Designing a nanobody against Smoothelin-like protein 2

The target was Smoothelin-like protein 2 from Percomorphaceae, possibly a single domain of it: MYEKNIEIQNFSSSWSDGMAFCALVHSFFPIEFDYTSLLPANRKQNFELAFGTAELKAGCDRLIEVDDMMIMGRKPDPMCVFTYVQSLYNHLRKFE

The starting binder was this nanobody, numbered sequentially rather than by an antibody scheme: EVQLVESGGGLVQAGGSLRLSCVASGITLSDHQLAWYRQPPGNERDWVATIQEGILMYADSVKGRFTVSRDNAKNTLYLQMNSLEPEDTATYYCWDKNNSIWGQGTLVTVSS

A model of the two together, with the target as the first chain:
Amino acid sequence: MYEKNIEIQNFSSSWSDGMAFCALVHSFFPIEFDYTSLLPANRKQNFELAFGTAELKAGCDRLIEVDDMMIMGRKPDPMCVFTYVQSLYNHLRKFE
Amino acid sequence: EVQLVESGGGLVQAGGSLRLSCVASGITLSDHQLAWYRQPPGNERDWVATIQEGILMYADSVKGRFTVSRDNAKNTLYLQMNSLEPEDTATYYCWDKNNSIWGQGTLVTVSS
Repeated sequence: MYEKNIEIQNFSSSWSDGMAFCALVHSFFPIEFDYTSLLPANRKQNFELAFGTAELKAGCDRLIEVDDMMIMGRKPDPMCVFTYVQSLYNHLRKFE
Repeated sequence: EVQLVESGGGLVQAGGSLRLSCVASGITLSDHQLAWYRQPPGNERDWVATIQEGILMYADSVKGRFTVSRDNAKNTLYLQMNSLEPEDTATYYCWDKNNSIWGQGTLVTVSS
């Protein structure tokens, strides 16, 4: 319980540049894009790539919109991020 | 038309209190994940607080000073802000995650 709450809080700033979302999706679809060429500064492009690839390839609905992630800046709602990451994993794991 | 409208902002002295309201129209807020964000002048929007069912979460900078709540009968989200500091100066926005919609914001200015 206590440890779970700490883990949820970690789902904010480290996910704010889209690189972690891309890494997650890329781990299941390594030929869909070149992860090594991505830059943290290209936040919007990173979100579009990760969310779009997961939606197209794994049928994972976007529980957070890219435009909302851009508005939220560097400290997004950790519950919102955590919930979407769980949904991503649950959909992506079916394509292992 | 679906919209969220914040109100209750204004000028307040440090140490003071304000209660912000976010009234929804065209949608029902019950059971939704709702949040408050704030955008200090010249900065990005920062998460403040979230309410979903019986779960409340707060940014570290506001814990113990701010309380988020909702009144389903009035279709309204609230933010009670106590012990205000000049660093709390910002435009405050409400957000309904389920509908991906933001309010227009209400300005809070905390003077020293």

All structures and outcomes here were computed, so the effect of each sequence change is a prediction rather than a measurement.

Step 1 made two substitutions in the binder, A35->L in CDR1 and T50->S in CDR2. A35 only grazed the target's loop residue D77, while T50 lay against D77 and hydrogen-bonded to it. The variant was predicted to bind less tightly than the starting design, which remained the current lead. It had no reliable placement on the target, so its contacts could not be read. Leucine may have crowded D77, or serine may have lacked the support of threonine's methyl group, but the pair could not be separated.

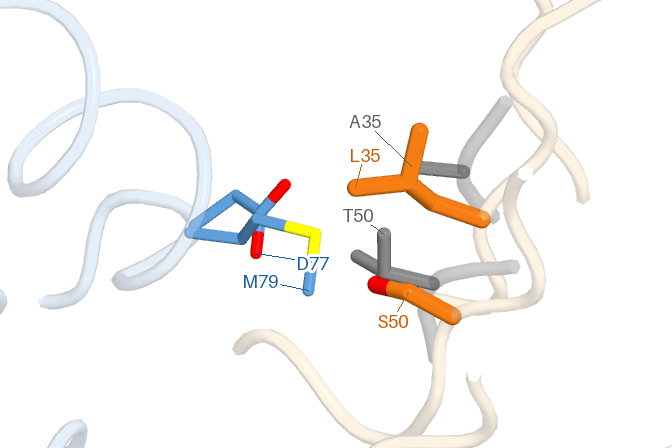
The binder's A35->L and T50->S near target D77 and M79, with old side chains in gray, new ones in orange and target residues in blue. Dashes in these pictures mark polar contacts in a single prediction; the text follows the consensus of the predictions, so the two can differ.

Step 2 tried S100->G in CDR3, where the serine hydrogen-bonded to D68 on a target helix. In summary, this was a predicted setback, and the current lead stood. The variant did not settle into a convincing complex. Glycine has no hydroxyl to offer the aspartate and also makes a loop more flexible, and either could have weakened the fit.

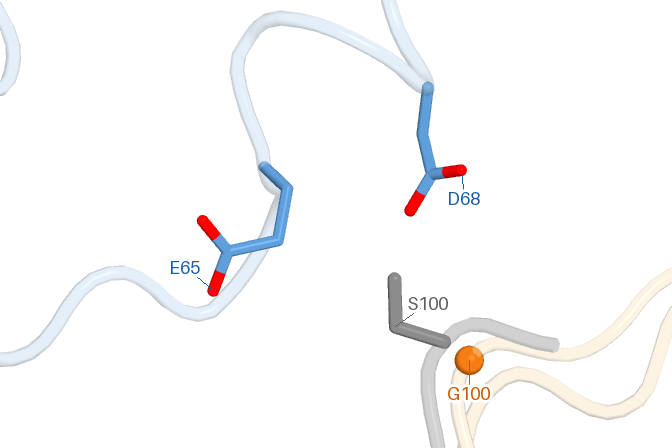
S100->G in the binder, with target E65 and D68.

Step 3 combined T50->H and M57->D in CDR2. T50 had its hydrogen bond and close contact with target D77, and M57 rested against target I8, Q9 and M79. The pair rendered the modelled binder stickier toward the target, and both substitutions entered the current lead. H50 kept the hydrogen bond and contact with D77 and also reached M79, whereas D57 made no lasting contact. Elsewhere in the binder, W47 gained a hydrogen bond to D77 and Q33 lost touch with M79. Histidine plausibly suited the site because its ring can donate a hydrogen bond while presenting a flat face to methionine, although this step alone could not assign the gain to either substitution.

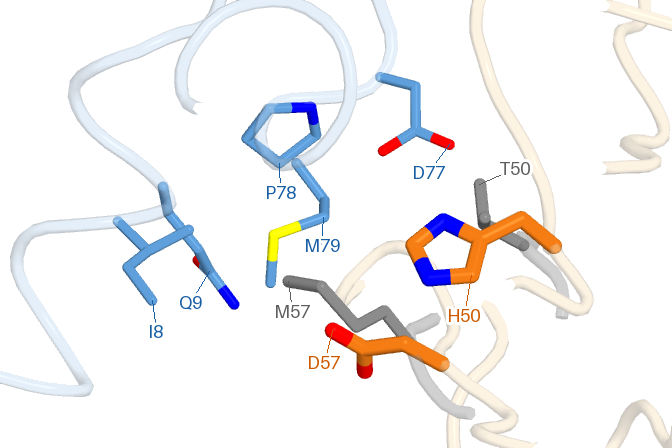
The binder's T50->H and M57->D, with target I8, Q9, D77, P78 and M79.

Step 4 paired Q52->D in CDR2 with S100->G in CDR3. Q52 lay against target M79, and S100 supplied its hydrogen bond to target D68. The complex was predicted to be far weaker than that of the current lead, and neither substitution was kept. No dependable binding arrangement emerged. Aspartate would have put a negative charge beside a nonpolar methionine and near the acidic D77, but the glycine had already done harm alone and might have explained the whole loss.

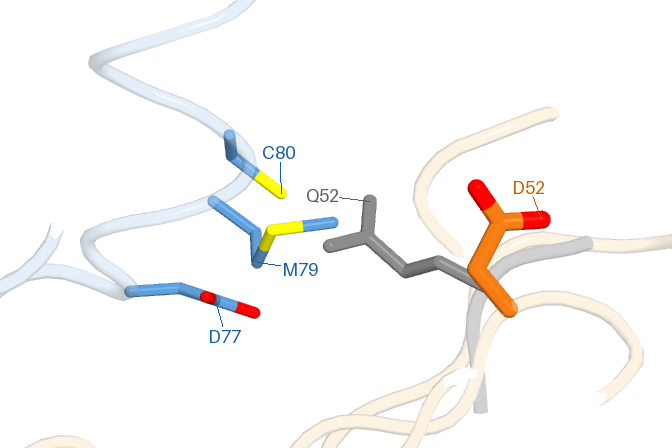
The binder's Q52->D, with target D77, M79 and C80.

Step 5 introduced H50->W in CDR2 and W95->K in CDR3. H50 hydrogen-bonded to target D77 and touched M79, while W95 lay across target D68, M72 and C80. The predicted result was a large setback, leaving the current lead in place. The variant's position on the target was uncertain. Tryptophan may have been too bulky at position 50, and a flexible, charged lysine probably could not replace a broad ring against methionine and cysteine. Either might have been enough.

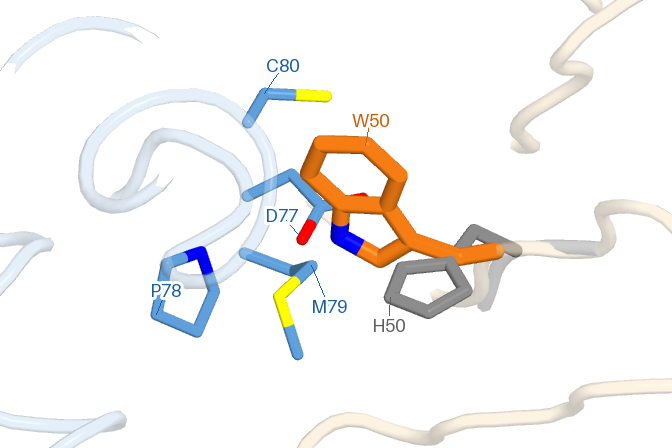
The binder's H50->W, overlaid on the earlier design's pose, with target D77, P78, M79 and C80.

Step 6 made the single substitution E53->D in CDR2, at a residue with no persistent target contact. It made the binder stickier in the prediction and was carried into the current lead. D53 did not engage the target either, so the contacts did not explain the gain. The shorter side chain, with the same charge, might have favored a useful shape of the loop.

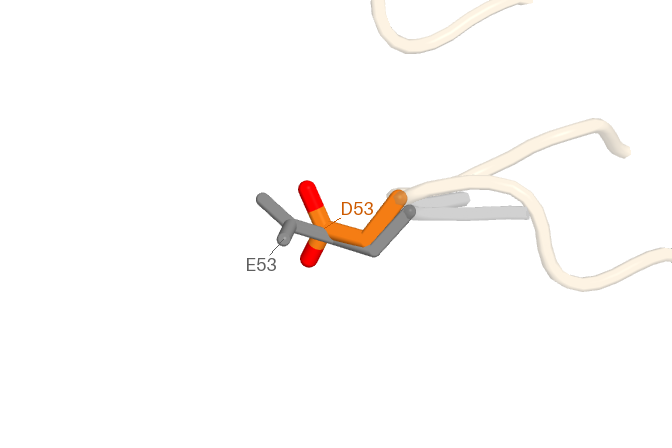
E53->D in the binder, with no target residue close enough to be drawn.

Step 7 tested S30->R in CDR1, where the serine also had no regular contact with the target. The variant was expected to bind about as tightly as the current lead, and it was not adopted. R30 likewise stayed clear of the target. A long, positive side chain apparently mattered little where it had no partner.

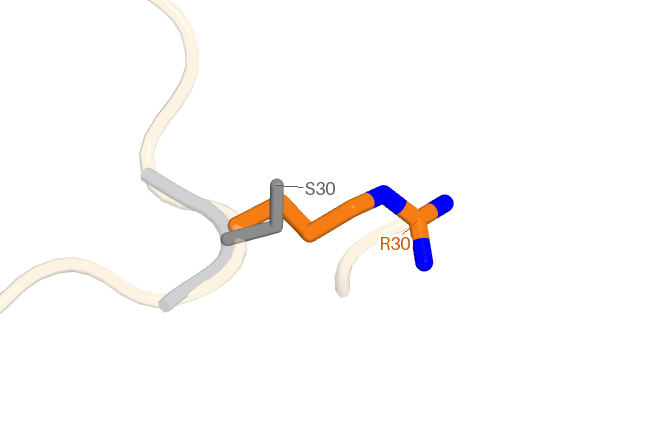
S30->R in the binder, with no target residue near enough to be shown.

Step 8 changed two CDR3 residues, W95->G and S100->Y. In the current lead both hydrogen-bonded to target D68, and W95 also covered D68, M72 and C80. This amounted to a large predicted setback, and the pair was dropped. The variant found no well-defined place on the target. Glycine removed the whole ring from position 95, probably leaving a gap, while tyrosine would have held its hydroxyl much farther from the backbone than serine did. Their separate effects were unknown.

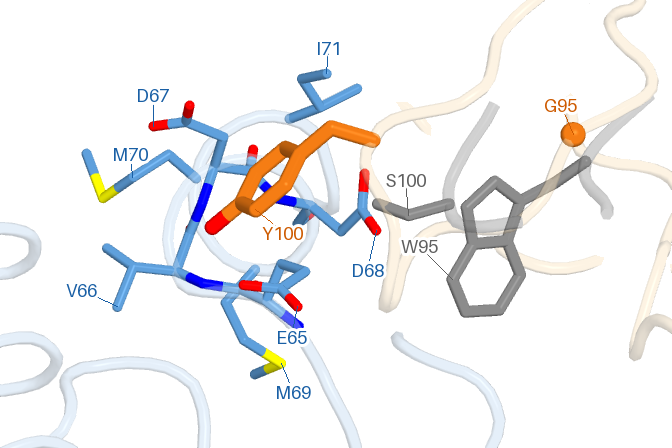
The binder's W95->G and S100->Y, overlaid on the earlier design's pose, with target residues E65 through I71.

Step 9 tried H50->V and Q52->N in CDR2. Both original residues touched target M79, and H50 also lay against D77 and hydrogen-bonded to it. Together the substitutions left the modelled binder much less sticky, so the current lead was unchanged. There was no trustworthy complex to inspect. Valine cannot make a side-chain hydrogen bond to D77, and the shorter asparagine may have fallen short of M79, though neither was tested alone.

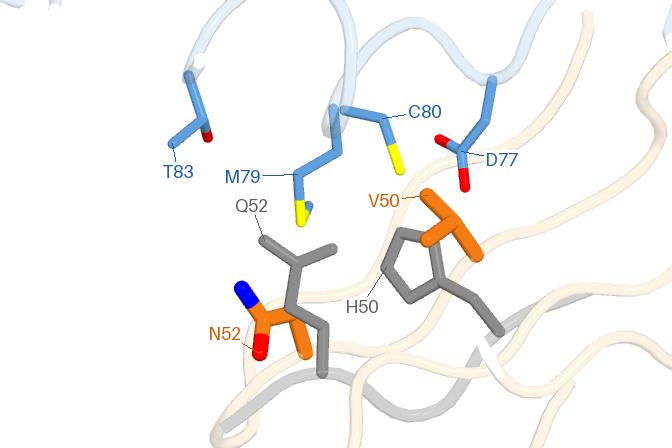
The binder's H50->V and Q52->N, with target D77, M79, C80 and T83.

Step 10 brought K97->V and S100->P into CDR3. K97 hydrogen-bonded to the backbone of target L63 and rested on C80, while S100 bonded to D68. The variant was predicted to bind far less tightly than the current lead and was set aside. Its orientation on the target could not be established. Valine lacks lysine's reach and amino group, and proline lacks a hydroxyl and restricts the backbone, so the pair may have both removed polar contacts and reshaped the loop.

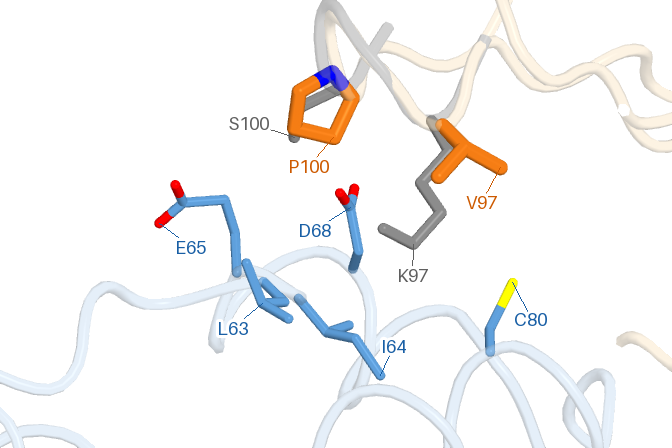
The binder's K97->V and S100->P, overlaid on the earlier design's pose, with target L63, I64, E65, D68 and C80.

Step 11 tested A35->N by itself. This CDR1 alanine had no stable target contact in the current lead, although it had brushed D77 in the starting design. The computed verdict was a large setback, and alanine stayed. The variant could not be placed with any certainty. Taken with the leucine of step 1, this suggested that position 35 had little room, and that a larger side chain disturbed either neighboring binder residues or the approach of target D77.

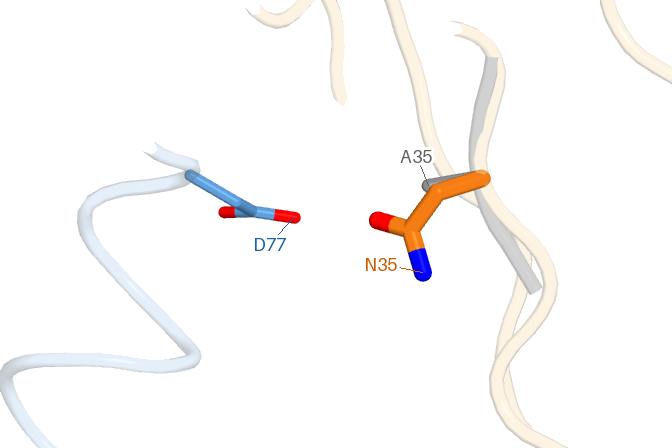
The binder's A35->N, overlaid on the earlier design's pose, with target D77.

Step 12 applied S100->G alone to the current lead, in which the serine still hydrogen-bonded to target D68. The binder became far less sticky in the prediction, and the substitution was discarded. As in step 2, no credible complex formed. The gains made in CDR2 apparently had not made this CDR3 serine dispensable.

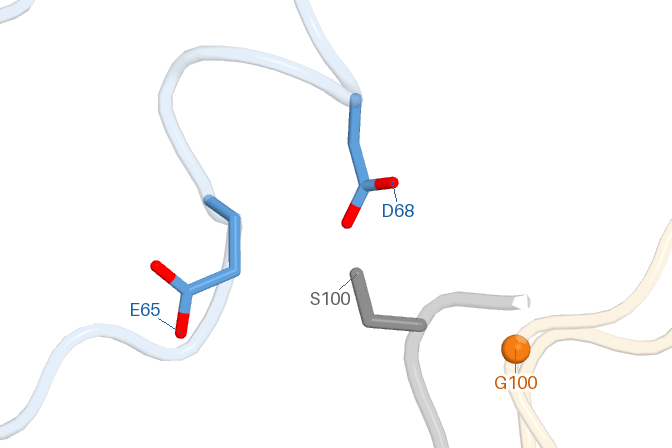
The binder's S100->G beside target E65 and D68.

Step 13 combined W95->N and S100->N in CDR3. Both original residues hydrogen-bonded to target D68, with the tryptophan also spread over D68, M72 and C80. The complex was predicted to hold together much less tightly than that of the current lead, which was retained. The binding geometry was left unresolved. Asparagine can donate hydrogen bonds, so having donors at these positions was apparently not enough. The lost aromatic surface at 95, the altered reach at 100, or both could have been responsible.

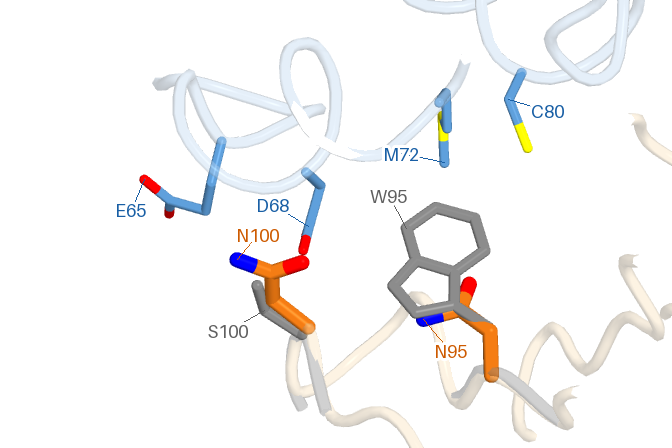
The binder's W95->N and S100->N, overlaid on the earlier design's pose, with target E65, D68, M72 and C80.

Step 14 made D57->M, returning the starting residue to a CDR2 position where aspartate had no sustained target contact. In summary, it was a predicted setback, and D57 stayed in the current lead. M57 regained contact with target I8 and M79, so touching more of the target did not guarantee a better design. This isolated one half of step 3 and showed that aspartate was preferred in this background. The contacts did not reveal why, though an effect on the shape or charge of CDR2 was possible.

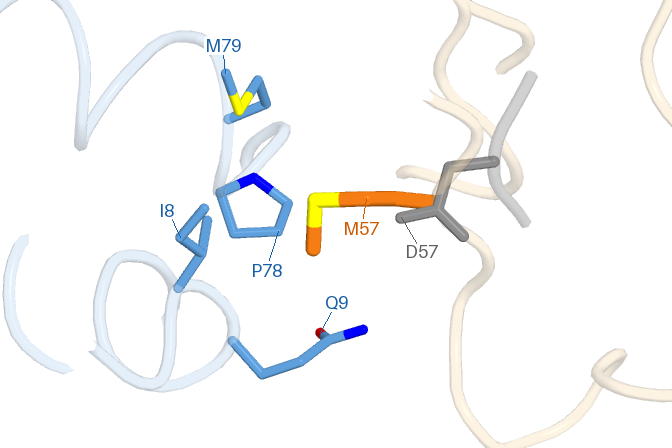
The binder's D57->M, with target I8, Q9, P78 and M79.

Step 15 tried S100->H, replacing the CDR3 serine that hydrogen-bonded to target D68. It rendered the modelled binder much less sticky and was not kept. H100 only skimmed target L63, E65 and D68, and the hydrogen bond was gone. The ring was probably too large to put a donor where serine had held its hydroxyl. With glycine also unfavorable, the position seemed to need both small size and a well-placed donor.

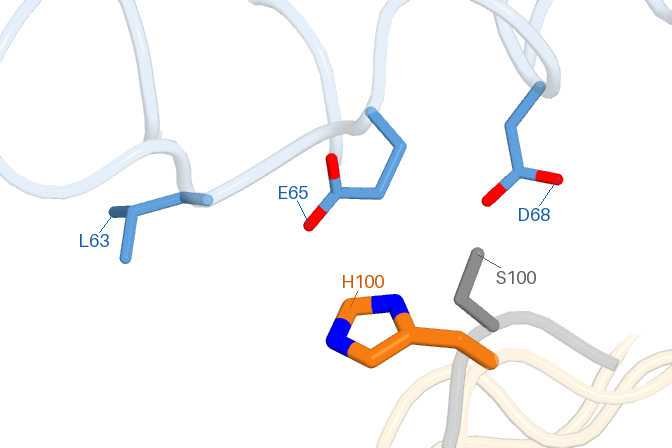
The binder's S100->H, with target L63, E65 and D68.

Step 16 made Q33->Y in CDR1. The glutamine had touched target M79 at the start but had no consistent contact in the current lead. The variant was predicted to bind more tightly and became the current lead. Y33 hydrogen-bonded to target D77 and lay against D77 and C80, while the binder's Q52 lost its contact with M79. Tyrosine likely suited this spot because its hydroxyl could serve the aspartate while its ring covered the neighboring surface.

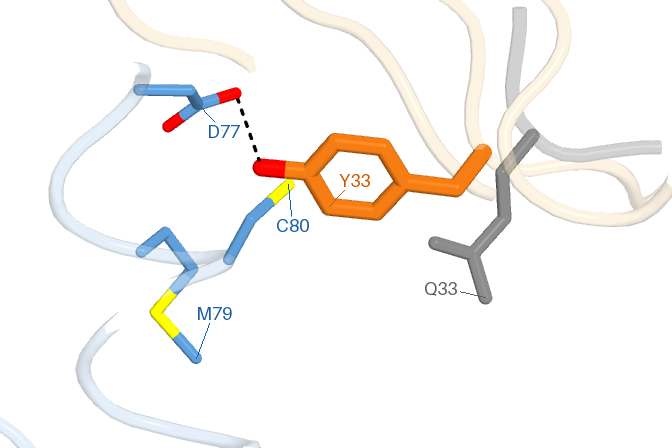
The binder's Q33->Y, with target D77, M79 and C80.

The best design overall carried Q33->Y, T50->H, E53->D and M57->D. It had a confidently modelled interface and was predicted to bind far better than the starting design.

Its sequence was: EVQLVESGGGLVQAGGSLRLSCVASGITLSDHYLAWYRQPPGNERDWVAHIQDGILDYADSVKGRFTVSRDNAKNTLYLQMNSLEPEDTATYYCWDKNNSIWGQGTLVTVSS

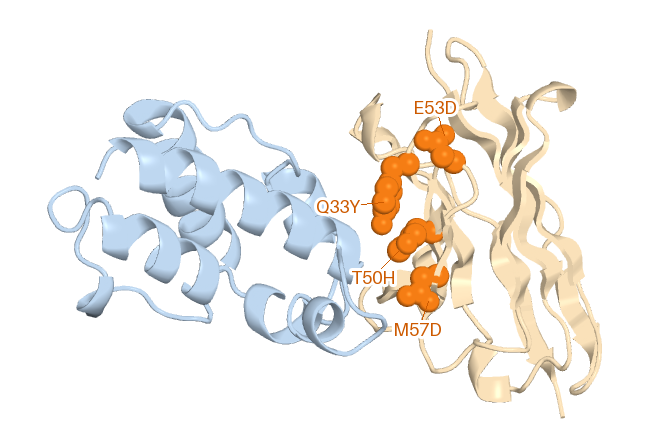
The whole final complex, with the target in pale blue, the binder in pale orange and the side chains that differ from the start as orange spheres.

The predictions favored a binder that supplied hydrogen bonds to the target's D77 and D68 and covered the nonpolar surface around them. At D77, the favored residues were rings bearing donors: the binder's Y33, W47 and H50, with Y37 bonding to the target backbone there. H50 also reached target M79, and Y33 reached C80. At target D68, the favored partners were the small hydroxyl of S100 and the ring of W102. The binder's W95 spanned D68, M72 and C80, and K97 linked C80 with the backbone of L63, although these two were only ever changed alongside other residues. The binder's framework residues Y37, E44, R45, D46, W47 and W102 lined the target from I71 to P78, but no substitution tested them.

The predictions also favored aspartate at binder positions 53 and 57, for reasons the contacts did not show, and were indifferent to arginine at 30. They argued against replacing S100, enlarging A35 or restoring methionine at 57. Less firmly, because the evidence came from paired substitutions, they argued against giving up the ring of W95, the reach of K97 and Q52, or the moderate size and hydrogen bond of H50.